# A nanobody against a flavin reductase from Micromonospora coxensis

Target, the flavin reductase or possibly one domain of it: MVSGHLPRRPSWACRGCAEPWPCPAYRRRLRPAQQPLAVVVLTTQAVDAIRDLAEPPERVLRRFLWFTPLTEADCLAVLRSTGHA

Starting nanobody (VHH): QVQLQESGGGLVQAGDSLRLSCAASGRTSSIKVMGWFRQAPGKEREFVAGIFLNIGSTHYADFVKGRFTISRDNVKNTVYLQMNSLKPEDTAVYYCAALESGYDSYDEDYFDYWGQGTQVTVSS

Predicted starting complex, target first:
Amino acid sequence: MVSGHLPRRPSWACRGCAEPWPCPAYRRRLRPAQQPLAVVVLTTQAVDAIRDLAEPPERVLRRFLWFTPLTEADCLAVLRSTGHA
Amino acid sequence: QVQLQESGGGLVQAGDSLRLSCAASGRTSSIKVMGWFRQAPGKEREFVAGIFLNIGSTHYADFVKGRFTISRDNVKNTVYLQMNSLKPEDTAVYYCAALESGYDSYDEDYFDYWGQGTQVTVSS
């Protein structure tokens, strides 16, 4: 159902619980087998959120990805690829 | 918008290799990720591999690590899935998918554009 836990732009609050996305409910449900896909999706969302939130890119990346197995090299590669918009 | 055209599927024997291709056309400049999903009969669609088109970073589901390789040709807007050491359990319809934004997706996989699928069948 769409009413589950999904992000809302431009605030990046969860549509279901209003907590900052990625919300606690989403993070609790993320199983290890789902992490490769989640990293791809959350990284893409973080790039969009950097534009919307007007915050330092590093802080946005940490918020979206701190609970994932993303490496420091992957985070740096994302920063280089964004054009820092 | 974006159209995805898969090719390369077929019937092979266990242990064989197969290369899938996916060409993207249309408004492709905003695509951030291209990837592959698969769906076997009676099972949910599952993520196989993804590649960030700008930086080339690759990500794989645990079940295919070491056997499959995703790669890209940005000039042709094409991605490939090289599948080696195929097993009967790899039998599925393989879908190419493209991710521009995941936040509006009603699909749990969050990809915005999908190809028609190509059948891969691995016999023992």

The site is largely helical. One stretch of the target presents a nonpolar surface at P36, L37, V40 and V41, continuing past T43, T44 and V47 to the charged D48 and R51. It is flanked by a helical patch containing D74, A77, V78 and S81, and by an N-terminal loop bearing L6, P7, R9 and W12. The starting nanobody covers the central stretch with framework residues and all three binding loops (CDRs), while its I55 and Y103 reach the flanks.

All structures and binding outcomes here are computed, and none has been measured. Numbering is sequential along each chain and follows no antibody scheme. Every replacement is in the nanobody, and each step is compared with the baseline, the best design up to that point.

1. K32Q/Y103K is predicted to bind better and becomes the baseline. In CDR1, K32 lies against target T44 and V47 and forms a salt bridge with D48; glutamine keeps only the T44 contact. In CDR3, the Y103 ring rests on target P7, R9 and W12, whereas K103 makes a backbone hydrogen bond to R9. The salt bridge is evidently dispensable in this combination, but the contacts do not readily explain the gain.

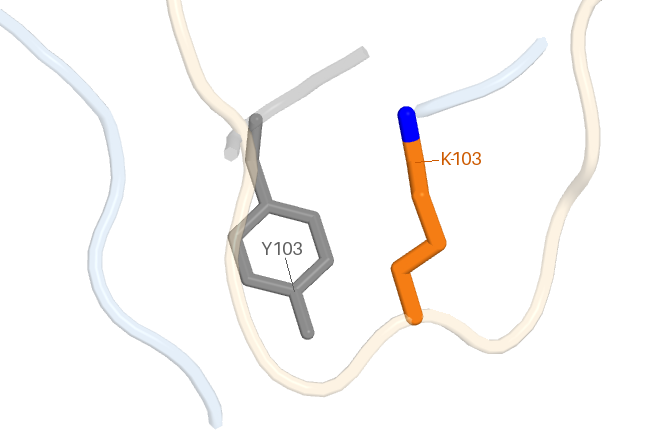
Y103K, with the old binder laid onto the new pose, the old side chain gray and the new one orange; target residues, blue in the close-ups, are too distant to be drawn here. Throughout, dashed lines are the polar contacts of just the one model drawn; the description keeps to bonds found in a majority of the models.

2. S57H/G102K is expected to reduce affinity, and the baseline stays. In CDR2, histidine still touches target D74 but loses the serine's hydrogen bond to it. In CDR3, K102 preserves the backbone hydrogen bond to target D48 while bringing a positive charge against R51. The lost bond and the repulsion could each outweigh the contacts that nanobody Y106 and E108 gain with the target's N-terminal loop.

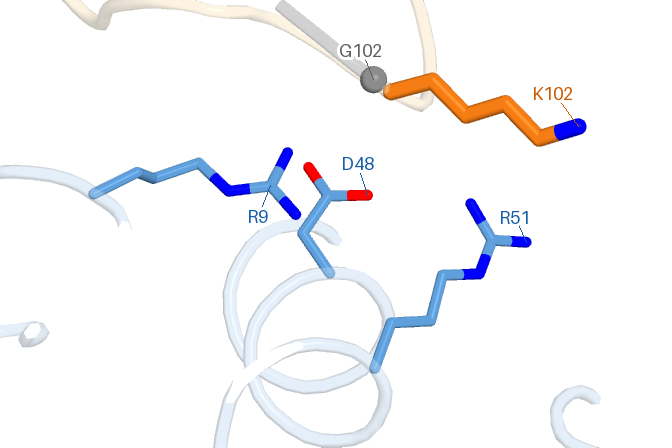
G102K with target R9, D48 and R51.

3. V33T/G102R/F111I is predicted to bind much worse and is dropped. T33 in CDR1 keeps the valine's contact with target V40 and adds a hydrogen bond to T44. R102 retains the backbone bond to D48, but nanobody K103 loses its bond to R9. In CDR3, F111 covers target L37 and V40, while the smaller isoleucine finds no lasting contact. Uncovering this nonpolar surface is a plausible cost, as is another positive charge in a region bordered by target arginines.

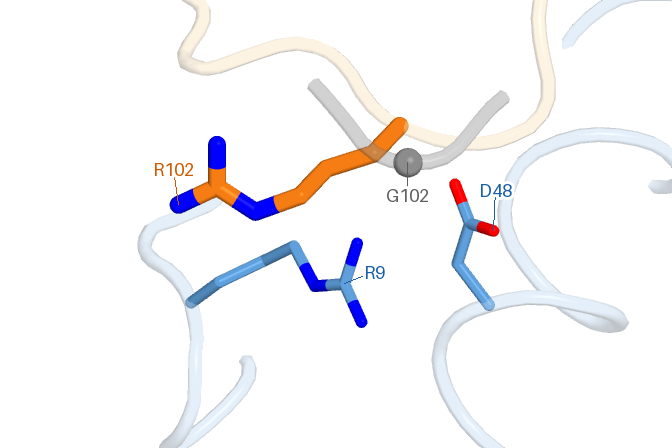
G102R with target R9 and D48.

4. I55L/D107E leaves predicted affinity essentially unchanged and is not adopted. At position 55 in CDR2, leucine meets the same target residues as isoleucine: A77, V78 and S81. At position 107 in CDR3, either acid only grazes target L6. Both replacements conserve the chemistry and the contacts, which fits the neutral result.

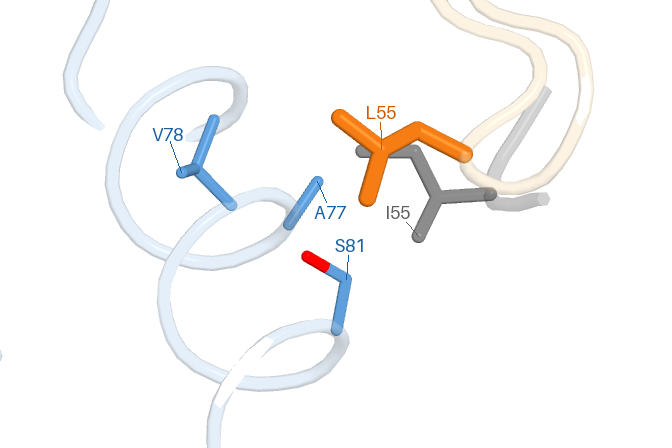
I55L with target A77, V78 and S81.

5. Q32L/F52L/N54F is expected to enhance affinity, and all three replacements enter the baseline. L32 adds target V47 to the glutamine's contact with T44. In CDR2, L52 occupies the phenylalanine's place on target V40 and T43. The clearest change is at 54, where asparagine only brushes target S81 but phenylalanine spans V47, V78 and S81. Nanobody I55, H59 and Y106 also gain contacts. Burial of the two target valines probably helps, although no replacement is tested alone.

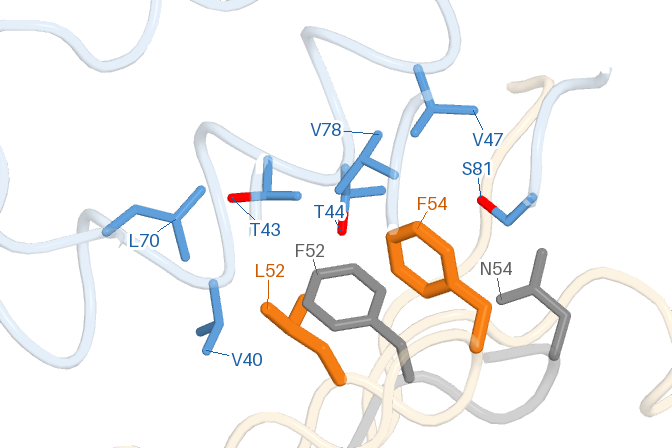
F52L and N54F with target V40, T43, T44, V47, L70, V78 and S81.

6. With S57N/Y106L, the design is predicted to bind far worse, so the baseline holds. N57 forms a hydrogen bond to target D74, which serine now scarcely reaches. In CDR3, however, Y106 nestles among target P7, R9, W12 and Q45, with a hydrogen bond to D48 and a backbone hydrogen bond to R15. Leucine merely skims L6, P7 and R15, and nanobody F54 also loses V47. A side chain with neither ring nor hydroxyl seems poorly suited to this partly polar pocket.

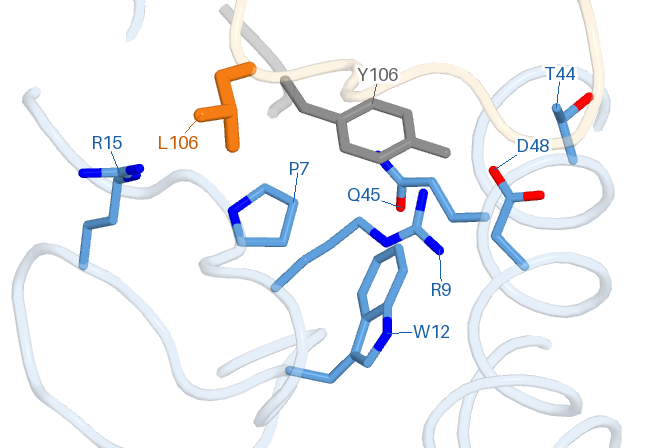
Y106L with target P7, R9, W12, R15, T44, Q45 and D48.

7. L52V/F54S is expected to reduce affinity and is set aside. Valine, a carbon shorter than leucine, hardly reaches target V40 and T43. Serine makes a hydrogen bond to target S81 but gives up the ring's cover of V47 and V78. An exposed hydrogen bond must compete with water, and it probably repays little of the lost nonpolar burial.

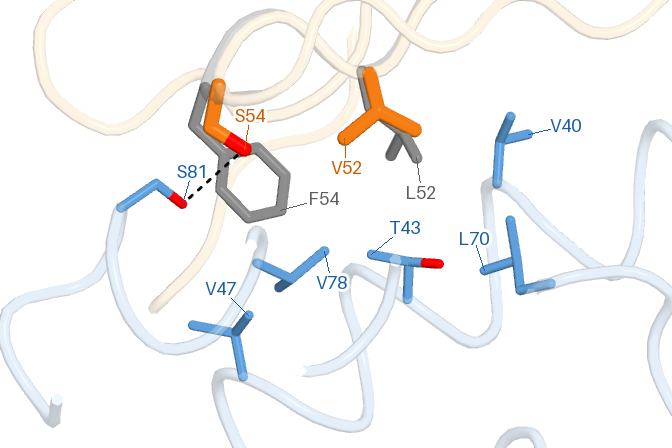
F54S and L52V with target V40, T43, V47, L70, V78 and S81.

8. A large fall in predicted affinity follows L32E/L99F/Y106K, which is discarded. E32 loses the leucine's hold on target T44 and only grazes V47. In CDR3, position 99 shifts from target V41 and T44 to T44 and D48, setting a nonpolar ring against a carboxylate. K106 keeps no stable contact with the target. Vacating the tyrosine's pocket is a likely cause, though nanobody V33 and F111 also lose contacts with the central stretch.

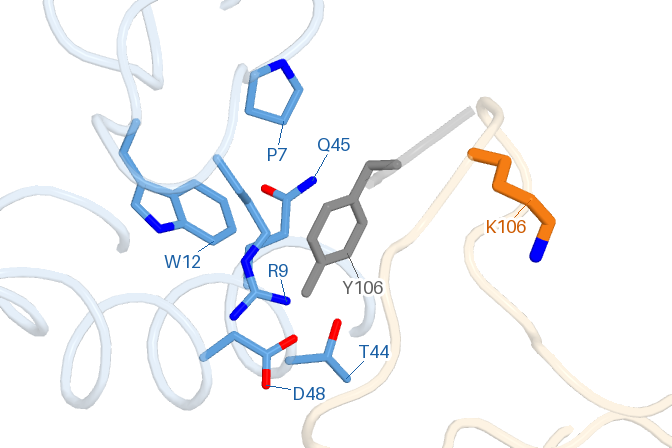
Y106K with target P7, R9, W12, T44, Q45 and D48.

9. L32V/L52K is predicted to bind much worse, and the baseline is retained. The complex cannot be modelled reliably, so the new contacts are unknown. In the baseline, L32 lies on target T44 and V47, and L52 on V40 and T43. Valine would shorten the reach of the first, and lysine would put a charge on the largely nonpolar surface beneath the second. The charge looks the more disruptive, but this is inferred from the earlier pose.

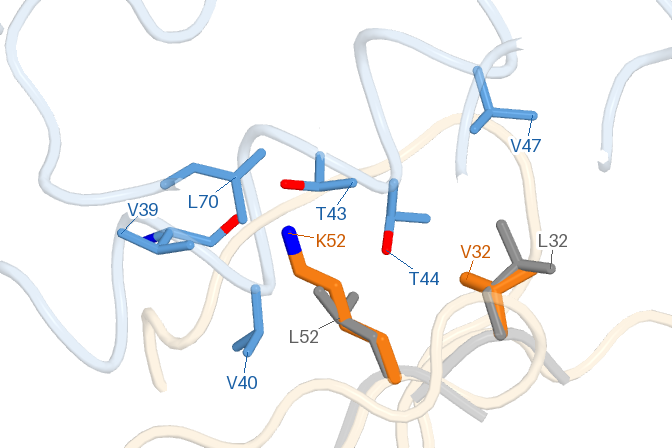
L32V and L52K, with the variant laid onto the earlier design's pose, beside target V39, V40, T43, T44, V47 and L70.

10. L99I/G102N is predicted to bind better, and the pair is carried forward. I99 keeps the leucine's contact with target T44 and releases V41. N102 preserves the glycine's backbone bond to target D48, adds a hydrogen bond to R9 and rests against R51. Unlike lysine or arginine, a neutral amide can approach these arginines without repulsion and accept a hydrogen bond. That may account for the gain, which comes although nanobody L32, F54 and H59 lose contact with target V47, S81 and V39, respectively.

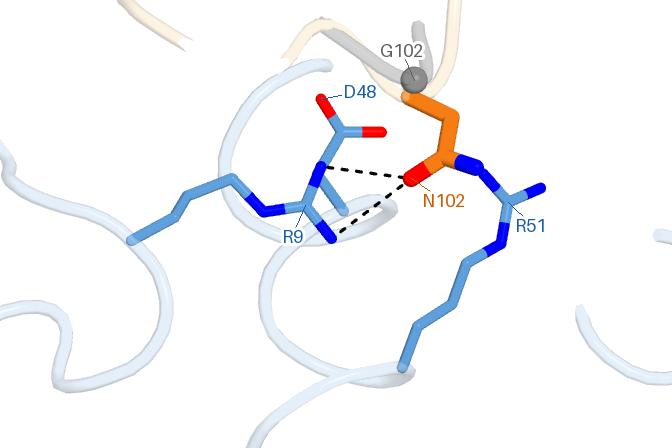
G102N with target R9, D48 and R51.

11. L52H/D107Y is expected to reduce affinity sharply and is not kept. Histidine leaves target V40 and only brushes T43 and T44, while nearby nanobody F54 comes away from V47 and V78. Y107 is as marginal to target L6 as the aspartate it replaces. The contacts therefore point to position 52, where a polar ring may unsettle the neighbouring part of CDR2.

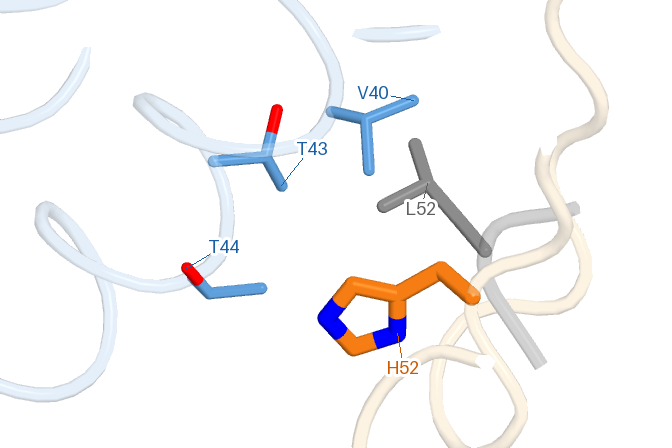
L52H with target V40, T43 and T44.

12. L52A/E108T is predicted to bind far worse, leaving the baseline in place. Alanine is too short to maintain the leucine's contacts with target V40 and T43, and nanobody F54 loses V78. In CDR3, E108 lies against target L6 and hydrogen-bonds to the backbone of G4, whereas threonine only skims M1 and L6. The design loosens in two separate regions, and either could contribute.

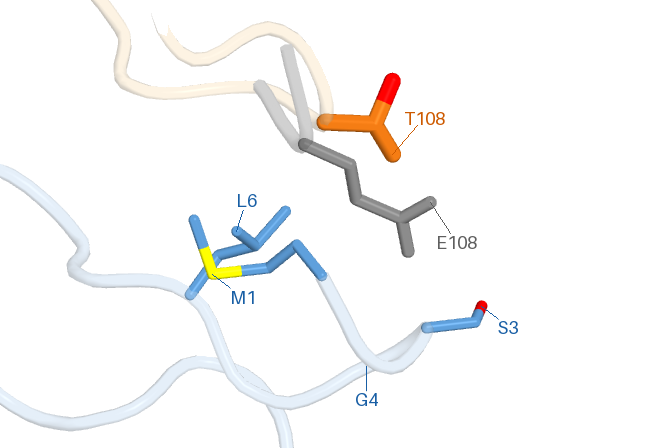
E108T with target M1, S3, G4 and L6.

13. For L52N/K103Y/E108Y, expected affinity drops steeply, and the variant is discarded. No dependable binding mode emerges. The replacements remove the residues that contact target V40 and T43, R9, and G4 and L6, respectively. Y103 is compatible with the starting complex, so suspicion falls more on the polar amide at 52 and the bulky ring at 108, but there are no new contacts to confirm this.

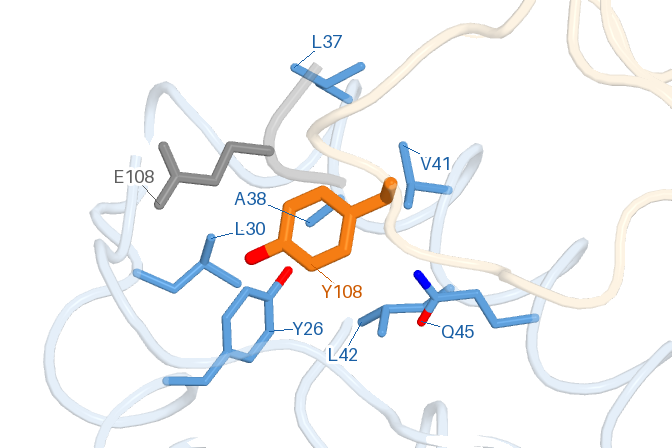
E108Y, with the variant laid onto the earlier design's pose, beside target Y26, L30, L37, A38, V41, L42 and Q45.

14. V33I/Y106S is predicted to bind much worse, and the baseline stands. I33 extends the valine's contact with target V40 to include T44, although nanobody L52 loses V40 and F54 exchanges V47 for S81. S106 abandons target P7, R9, W12, Q45 and D48, and only grazes R15. Serine has a hydroxyl, but apparently it needs the tyrosine's ring to fill the pocket and carry it as far as D48.

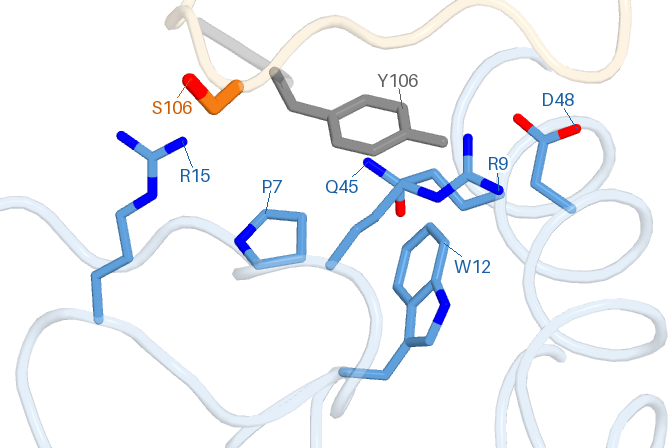
Y106S with target P7, R9, W12, R15, Q45 and D48.

15. V33F/L52M/N102G is expected to reduce affinity and is not adopted. F33 touches target V40, as valine does, with no new partner to show for its bulk. M52 keeps V40 and T43 and adds V39. G102 retains the backbone bond to target D48 but loses the asparagine's interactions with R9 and R51. That loss is the most visible explanation, though crowding at 33 or the flexibility of methionine could also matter.

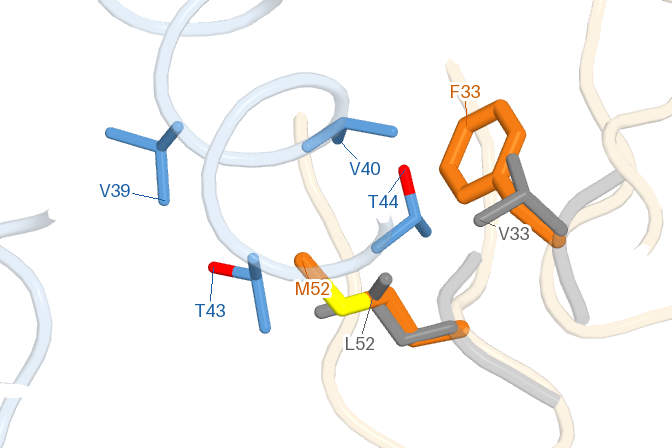
L52M and V33F with target V39, V40, T43 and T44.

16. F54S/D107N/Y110M is predicted to bind worse and is set aside. S54 again trades the ring's contacts with target V47 and V78 for a hydrogen bond to S81. N107 remains on the fringe of target L6. In CDR3, M110 keeps the tyrosine's contact with target V41 and adds L37. Since position 52 is unchanged this time, the result strengthens the inference that the ring at 54 matters.

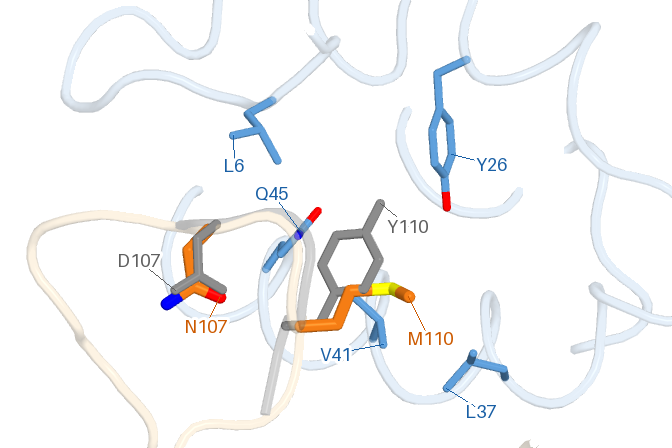
Y110M and D107N with target L6, Y26, L37, V41 and Q45.

The best design overall comes from step 10 and differs from the start by K32L/F52L/N54F/L99I/G102N/Y103K. It is predicted to bind far better than the starting nanobody, and its interface is modelled with confidence.

Final nanobody: QVQLQESGGGLVQAGDSLRLSCAASGRTSSILVMGWFRQAPGKEREFVAGILLFIGSTHYADFVKGRFTISRDNVKNTVYLQMNSLKPEDTAVYYCAAIESNKDSYDEDYFDYWGQGTQVTVSS

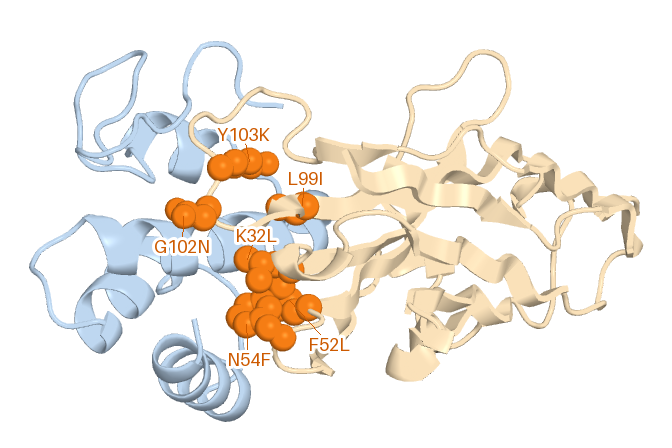
The whole final complex, with the target pale blue, the binder pale orange and the side chains that differ from the start as orange spheres.

Because replacements always come in groups, the preferences at single positions are inferences. The predictions favor broad nonpolar cover of the target's central helical surface. Nanobody F37, F47 and F111 gather around target L37, Y110 covers V41, V33 and H59 meet V40, and L32 and I99 meet T44. Position 52 appears to need a sizeable nonpolar side chain over target V40 and T43, with leucine in the best design. Beside it, the predictions favor phenylalanine at 54 across target V47 and V78, and either isoleucine or leucine at 55.

Toward the target's N-terminal loop, the favored chemistry is more polar. Nanobody Y106 fills the pocket of target P7, R9, W12 and Q45 and bonds to D48, and every variant lacking it is predicted to bind far worse. A neutral amide at 102 suits target R9 and R51, K103 makes a backbone bond to R9, and E108 reaches the backbone of G4. Position 107 shows little contact with any side chain tried. The predictions disfavor small, polar or charged residues at 52, a positive charge at 102, the loss of Y106 or E108, and giving up the ring at 54 or 111, even when a new hydrogen bond appears in return.